# Nanobody substitutions against a ribonuclease activity regulator B domain protein

The target was a Regulator of ribonuclease activity B domain-containing protein from Paracoccaceae.

Target sequence: MFGLFKKKTRANKNDAVRKALAGYGDDGTRPRHVIHFAYAKKGGQDAAAAEEIIRRYLAPDVLEPAEVGDGIRFEQNREVASAEFDAMTDGLERDLAEIGWEYDGWECAVETGEEE

Starting nanobody, numbered sequentially like the target: QVQLVESGGGLVQAGGSLRLSCAASGFNASSSIMGWYRQAPGKQRELVAAITGDDSTNYADFVKGRFTISRGNAKNTVYLQMNSLSVEDTAVYYCATLFVSTRDGSPYLYWGQGTQVTVSS

Co-folded model of the target and the binder:
Amino acid sequence: MFGLFKKKTRANKNDAVRKALAGYGDDGTRPRHVIHFAYAKKGGQDAAAAEEIIRRYLAPDVLEPAEVGDGIRFEQNREVASAEFDAMTDGLERDLAEIGWEYDGWECAVETGEEE
Amino acid sequence: QVQLVESGGGLVQAGGSLRLSCAASGFNASSSIMGWYRQAPGKQRELVAAITGDDSTNYADFVKGRFTISRGNAKNTVYLQMNSLSVEDTAVYYCATLFVSTRDGSPYLYWGQGTQVTVSS
Repeated sequence: MFGLFKKKTRANKNDAVRKALAGYGDDGTRPRHVIHFAYAKKGGQDAAAAEEIIRRYLAPDVLEPAEVGDGIRFEQNREVASAEFDAMTDGLERDLAEIGWEYDGWECAVETGEEE
Repeated sequence: QVQLVESGGGLVQAGGSLRLSCAASGFNASSSIMGWYRQAPGKQRELVAAITGDDSTNYADFVKGRFTISRGNAKNTVYLQMNSLSVEDTAVYYCATLFVSTRDGSPYLYWGQGTQVTVSS
């Protein structure tokens, strides 16, 4: 079961996660806690510049320095199976890259129950 | 920040019972897949019990009939009721939840710090 996925493009990476969720009965349409990561590359602009870009795309519930490296962990509550979600992650990746940051993707728990 | 905190471990006589608790925060634990694993010295971690968001349960063969996984009323707490304990149940018990990530390309388990269960004869 684990280890089914390989290196992929941004769109393919989101689809790979949704397929893994579907394997556990989670179609990604329920709002859930989503954790994103972005990291500065050598010569990248400062964290304030990266934060400004992040806030163009979402209103994070949490925005903090990442535990490792020169990065930002930012979090939101939302679905992950929508065109809007894919547009947001594409925008984050593109715009962060322009200031020397890498959008490193996202993670969430598998959700199989009804929201209460 | 995702956090899993186990409690309720300790020393117990063979034939006795313990109830372990796992307090979860930083994600929607009430609808998440949650599980208990254990690791005895020199062995790999192994699944004990799992519960899905709709409260379906699954147990390792060695545990069936003796242990029960359940959720608390608020559903952000998961319990493992362990009855008829034997020396072979001595291990560190871990709470875990299943995460998926574009970063690793694979599902992975997010772990708590563990709670020690020691069963004496």

All structures and changes in binding described here were predicted by computation, and none was measured.

Step 1, Ser31Tyr/Thr102Ser/Arg103Leu, was predicted to stabilize the complex and became the parent, the design on which further substitutions were made. In CDR1, Tyr31 traded the serine's hydrogen bond to target Glu111 for packing against Arg30, Glu111 and Thr112. In CDR3, Ser102 kept the hydrogen bonds to the backbone of target Trp106 but lacked the threonine's contact with helix residues Lys13 and Val17. Leu103 gave up a salt bridge to target Asp104. That bridge appeared dispensable, although no single substitution could be credited.

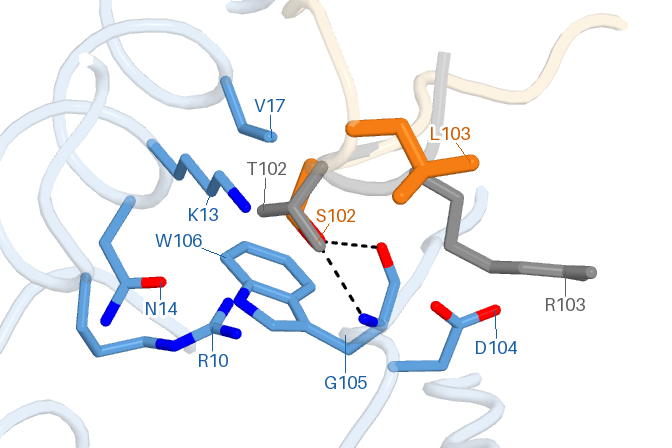
Thr102Ser/Arg103Leu near target Lys13, Val17, Asp104 and Trp106, with old side chains in gray, new ones in orange and target residues in blue. Throughout, dashed lines are the polar contacts of just the one model drawn; the text follows the consensus of the predictions, so the two can differ.

Step 2, Tyr31Ser/Asp54Gly, came out behind in the prediction and was dropped. Ser31 recovered its hydrogen bond to target Glu111 but lost the ring's packing and the backbone pairing with Thr112. Position 54 in CDR2 only grazed the target with either residue, so the loss more plausibly arose at position 31.

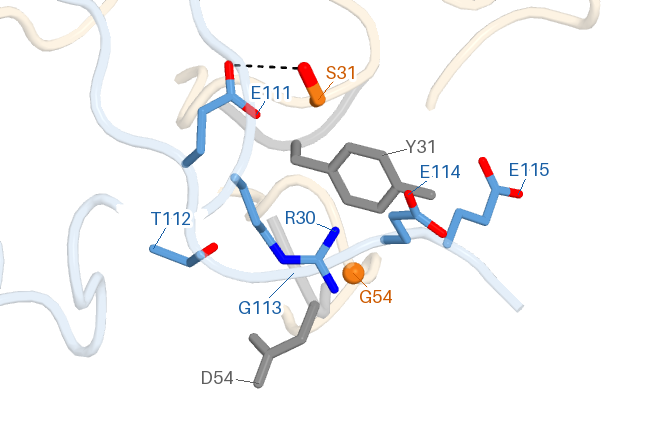
Tyr31Ser/Asp54Gly beside target Arg30 and the stretch from Glu111 to Glu115.

With Leu98Phe/Leu103Tyr in step 3, computed binding went down, and the parent was kept. Leu98 in CDR3 had rested against both Tyr24 and Val110 of the target, whereas Phe98 held on to Val110 alone. Tyr103 found no lasting partner. The rigid phenyl ring may have fitted beside target Tyr24 less well than an aliphatic side chain.

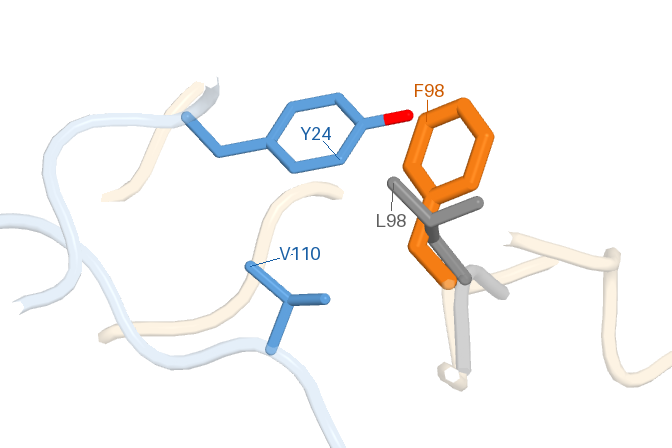
Leu98Phe with target Tyr24 and Val110.

Step 4 introduced Phe27Tyr/Ile33Leu/Gly53Tyr, a predicted loss that was not carried forward. Tyr27 lay against target His33 as the phenylalanine had, and Tyr53 added packing on Thr112 and Gly113. Leu33 in CDR1, however, hardly reached target Tyr24 and Val110, where isoleucine had sat closely. The branching of isoleucine may have suited this hydrophobic patch better, though the substitution was not tested alone.

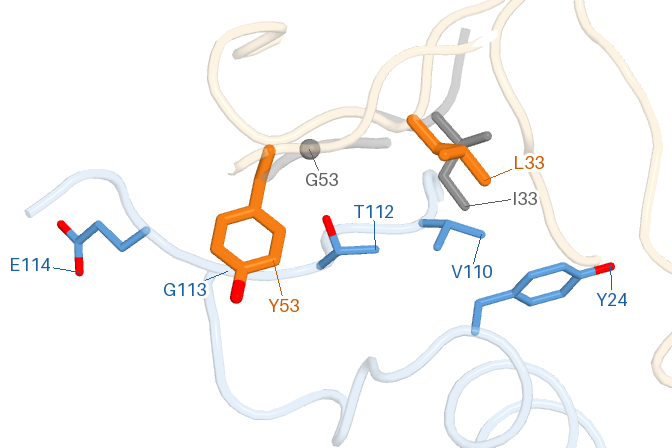
Gly53Tyr/Ile33Leu with target Tyr24, Val110, Thr112 and Gly113.

In step 5, Ser101Tyr made the modelled interaction much weaker and was discarded. The small CDR3 serine had only brushed the target. Tyrosine packed against target Glu107, but binder Tyr108 lost its hydrogen bond to that glutamate, and binder Tyr31 lost packing on Glu111 and Thr112. A bulky ring here probably disturbed how the nanobody sat along the target strand.

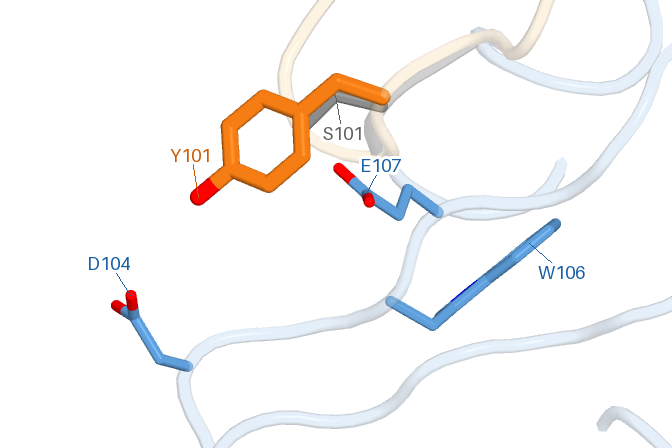
Ser101Tyr next to target Asp104, Trp106 and Glu107.

Step 6, Ser32Val, came out ahead in the prediction and gave the new parent. Where serine had made only glancing contact, valine packed against target Glu111. Neighbouring binder Ile33 regained a backbone hydrogen bond with target Val110, while binder Tyr31 lost its packing on Thr112. The β-branched side chain may have helped seat CDR1 against the target.

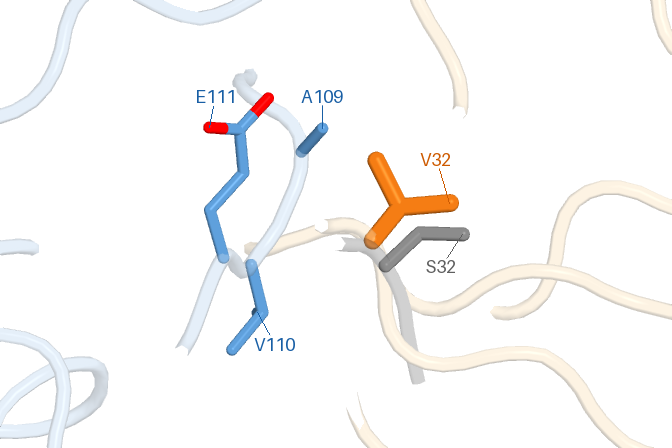
Ser32Val with target Ala109, Val110 and Glu111.

Phe27Gln/Leu98Val, in step 7, was predicted to destabilize the complex, so the parent stood. Gln27 did not replace the phenylalanine's packing on target His33, whereas Val98 preserved the leucine's contacts with Tyr24 and Val110. Backbone hydrogen bonds from binder Ile33 and Gly53 to the target also disappeared, suggesting a loosening beyond the substituted sites.

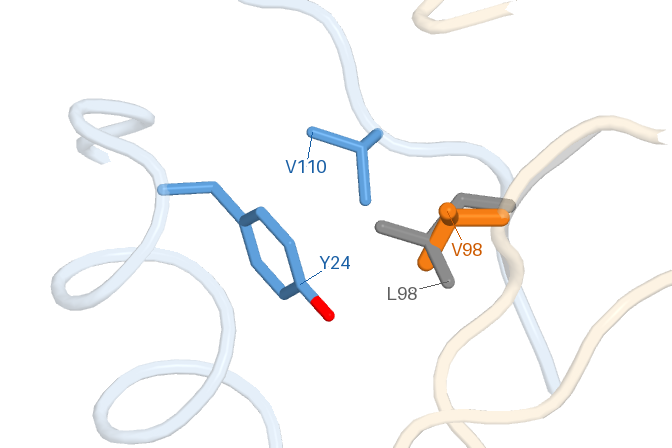
Leu98Val beside target Tyr24 and Val110.

Step 8, Asn28Ser/Val32Ser/Val100Gly, produced a large predicted loss and was set aside. The variant could not be placed reliably on the target, so its contacts were unknown. In the parent, Val100 had nestled against target helix residues Val17, Ala20 and Leu21 while its backbone paired with Cys108. Glycine would remove that hydrophobic anchor and make CDR3 more flexible, a likely contributor alongside the reversal of step 6.

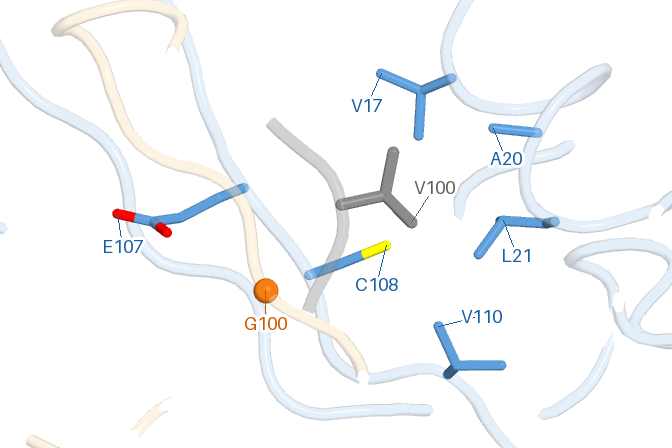
Val100Gly, laid onto the parent's pose, with target Val17, Ala20, Leu21 and Cys108.

Computed binding went down with Val32Tyr in step 9, and valine stayed. The tyrosine kept contact with target Glu111, added packing on Ala109 and hydrogen-bonded to the backbone of His33. Binder Ile33, however, lost its backbone bond to target Val110, which in this parent may have outweighed the additions.

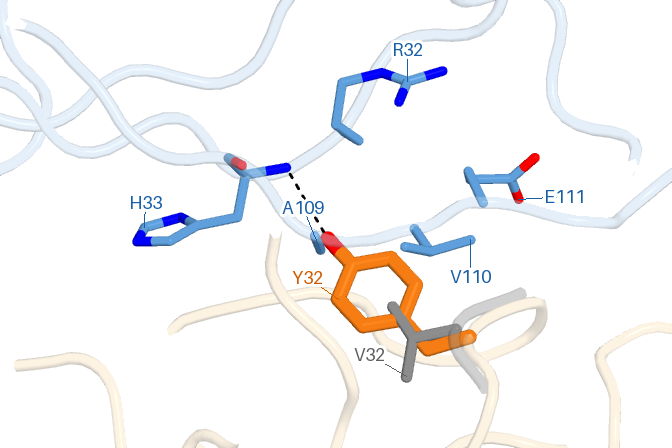
Val32Tyr among target His33, Ala109, Val110 and Glu111.

Step 10, Asp55Asn/Tyr110Lys, strengthened the modelled interaction, and both substitutions were carried forward. At the end of CDR3, Tyr110 had scarcely reached target Ile35, while Lys110 formed a salt bridge with target Glu107. Position 55 had no stable contact before or after. The salt bridge was the most direct explanation, but both substitutions made the binder more positive, which could suit this acidic surface.

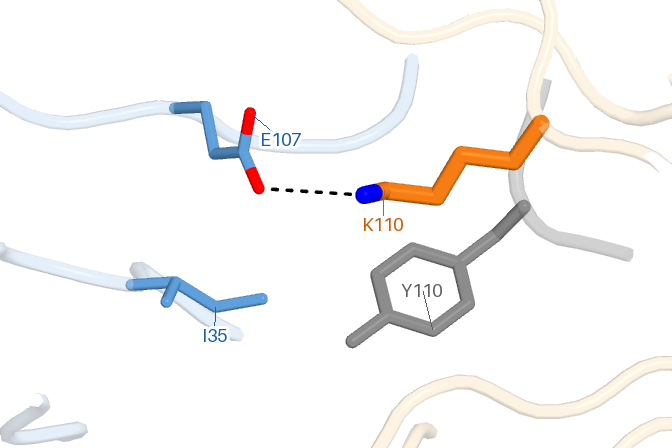
Tyr110Lys with target Ile35 and Glu107.

Step 11 combined Phe27Gln/Val32Tyr/Leu98Val for a predicted gain, and this design became the parent. Gln27 now both packed against and hydrogen-bonded to target His33. Tyr32 and Val98 kept their predecessors' partners, and binder Tyr31 spread onto target Thr112 and Gly113, although binder Ile33 again lost its backbone bond. The same substitutions had fallen behind in steps 7 and 9, so their effect seemed to depend on one another, on the changes from step 10, or on both.

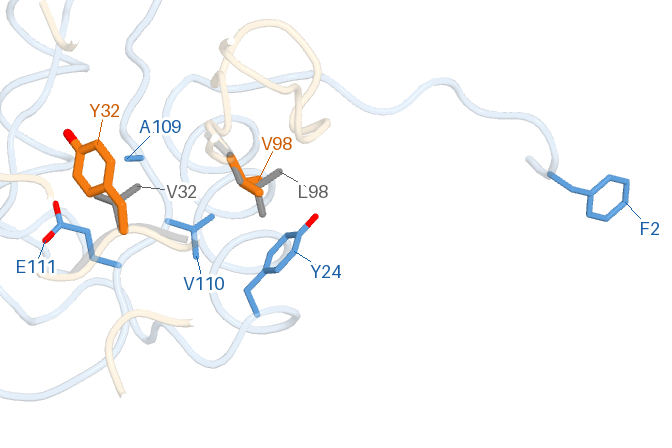
Leu98Val/Val32Tyr with target Tyr24, Ala109, Val110 and Glu111.

In step 12, Phe99Tyr/Gly105Trp came out behind in the prediction and was not kept. Tyr99 in CDR3 gained contacts with target His33 and Ile35 but left Glu107, and Trp105 reached Ala16 and Val17 on the target helix. Meanwhile binder Lys110 lost its salt bridge and binder Val100 its contact with target Ala20. The added bulk appeared to displace more useful interactions.

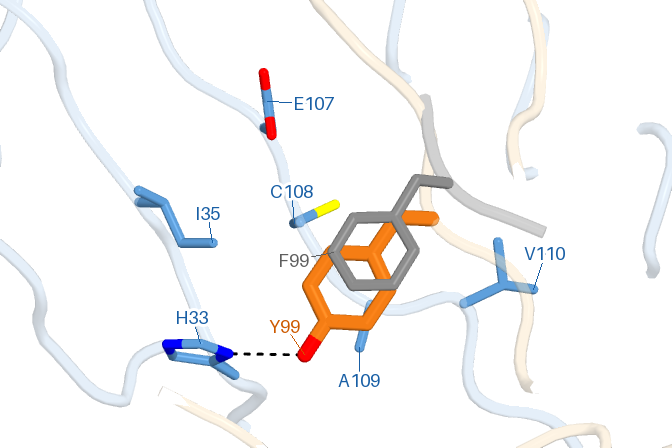
Phe99Tyr near target His33, Ile35, Glu107 and Ala109.

The modelled interaction got weaker with Tyr31Thr/Tyr32Lys/Val98Leu in step 13, leaving the parent unchanged. Thr31 hydrogen-bonded to target Glu111 but covered less of the loop and no longer reached Arg30. Lys32 added a salt bridge to Glu111, and Leu98 matched the valine's contacts. The new bridge may not have made up for the reduced packing and the loss of binder Gln27's hydrogen bond to target His33.

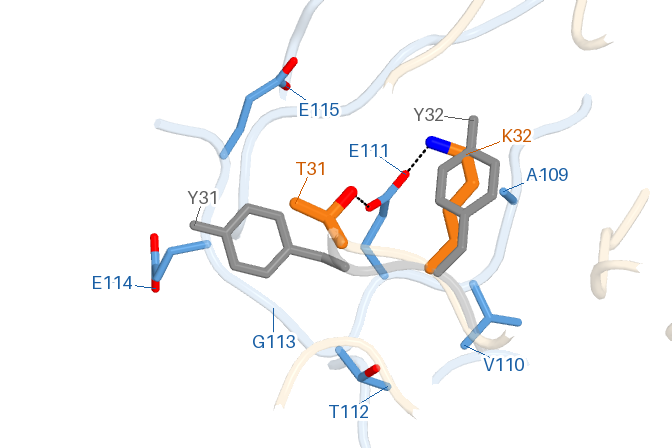
Tyr31Thr/Tyr32Lys along target Ala109 to Glu115.

Step 14, Tyr31Asn, left computed binding about the same, and tyrosine was retained. Asparagine kept the packing on target Glu111 and the backbone pairing with Thr112, while shedding contacts with Arg30 and with Gly113 to Glu115. The tyrosine's wider reach, much of it onto a probably flexible tail, therefore seemed to add little.

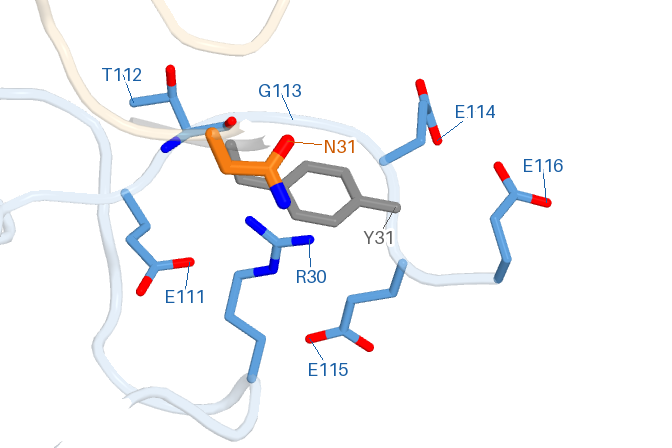
Tyr31Asn with target Arg30 and Glu111 to Glu116.

Step 15, Asp54His/Phe99Trp/Ser102Val, was predicted to destabilize the complex greatly and was rejected. His54 engaged the target's tail from Gly113 to Glu116, and Trp99 added packing on His33 and Ile35. Val102 reached target Lys13 and Val17, but had no hydroxyl to bond to the Trp106 backbone. Binder Gln27 also lost hold of target His33. Either loss could have mattered more than the added contacts.

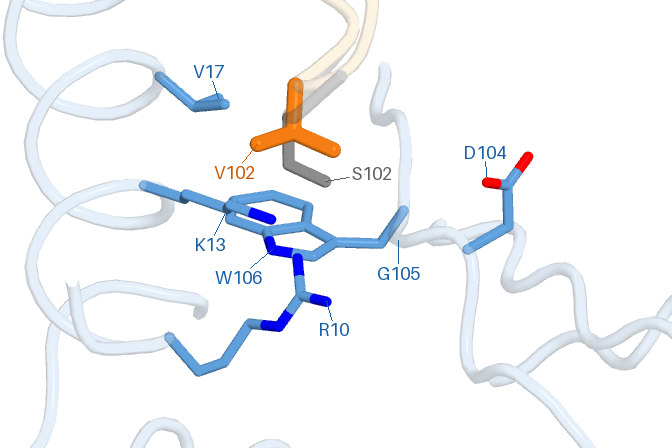
Ser102Val among target Lys13, Val17, Gly105 and Trp106.

With Gly53Asp/Val98Pro/Ser102Ile in step 16, computed binding fell sharply, and the parent stayed. The nanobody shifted on the target. Asp53 exchanged a backbone hydrogen bond to target Thr112 for a salt bridge with Arg30, close to the like charge of Glu111. Pro98 lost target Tyr24, and Ile102 lacked the serine's side-chain bond to Trp106. All three were plausible causes and could not be separated.

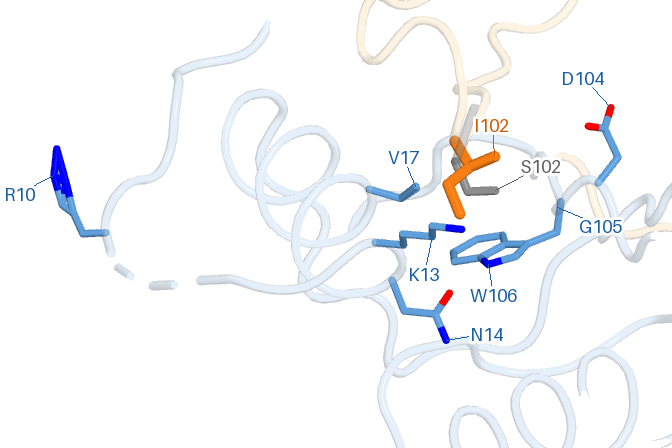
Ser102Ile near target Lys13, Val17, Gly105 and Trp106.

Step 17, Asp54Leu/Ser101Gly/Ser102Met, came out far behind in the prediction and was dropped. Leu54 packed against target Gly113, and Gly101 remained as peripheral as the serine. Met102 lay across target Phe37 and Asp104 to Glu107, but both its backbone and its side chain lacked the serine's hydrogen bonds to Trp106. Binder Gln27 also left target His33. Hydrophobic contact apparently could not replace the strand pairing, which the adjacent glycine may have loosened further.

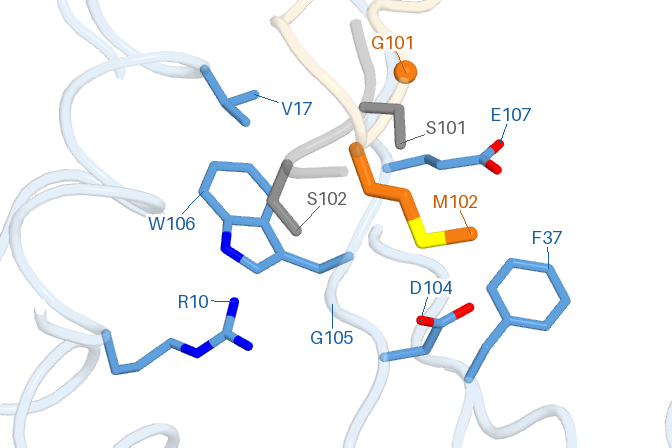
Ser102Met/Ser101Gly with target Val17, Phe37 and Asp104 to Glu107.

In step 18, Tyr32Glu was about neutral in the prediction and did not replace the parent. Glutamate gave up packing on target Ala109 and sat near the negative charge of Glu111, but made hydrogen bonds to Thr112 and Gly113. Binder Gln27 lost target His33, which bonded to binder Tyr31 instead. These gains and losses may have roughly cancelled.

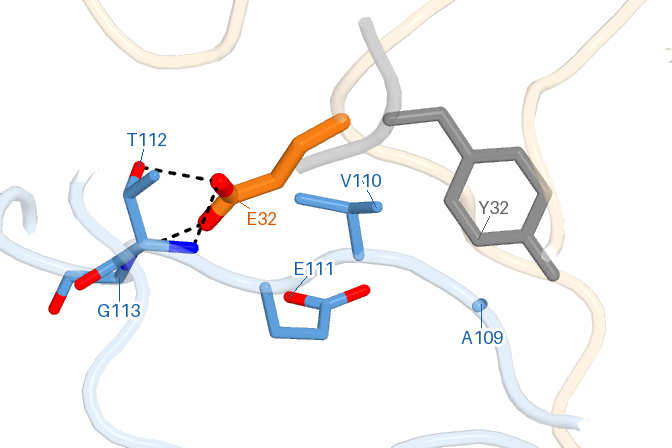
Tyr32Glu beside target Ala109, Glu111, Thr112 and Gly113.

The best design overall was that of step 11, which came out far ahead of the start in the prediction and had a confidently modelled interface. It carried Phe27Gln/Ser31Tyr/Ser32Tyr/Asp55Asn/Leu98Val/Thr102Ser/Arg103Leu/Tyr110Lys.

Final sequence: QVQLVESGGGLVQAGGSLRLSCAASGQNASYYIMGWYRQAPGKQRELVAAITGDNSTNYADFVKGRFTISRGNAKNTVYLQMNSLSVEDTAVYYCATVFVSSLDGSPYLKWGQGTQVTVSS

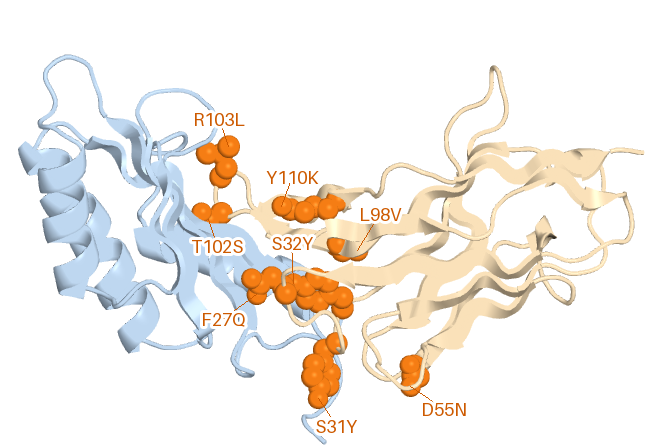
The whole final complex, with the target in pale blue, the binder in pale orange and side chains that differ from the start as orange spheres.

Taken together, the predictions favored a binder whose CDR3 ran along the target's strand, with the backbones of positions 98, 100 and 102 paired to target Val110, Cys108 and Trp106. Aliphatic side chains covered the adjoining hydrophobic surface: Ile33 and valine or leucine at 98 against target Tyr24 and Val110, and Val100 against Val17, Ala20 and Leu21. The preferred designs had a small serine at 101 and a small hydroxyl-bearing residue at 102, and they surrounded target Glu107 with binder Phe99, Tyr108 and a positive charge at 110. CDR1 was more permissive. Tyrosine or asparagine served at 31, paired with the backbone of target Thr112, while the best choices at 27 and 32, facing target His33 and Glu111, depended on the rest of the sequence.

The predictions disfavored a bulky ring at binder position 101. They also went against designs with glycine at 100, a nonpolar residue at 102, phenylalanine or proline at 98, a larger ring at 99 or leucine at 33, although these were tried only alongside other substitutions. Extra contacts with the target's acidic tail brought no reliable predicted benefit, and keeping the strand pairing and the hydrophobic packing beside it appeared to matter more.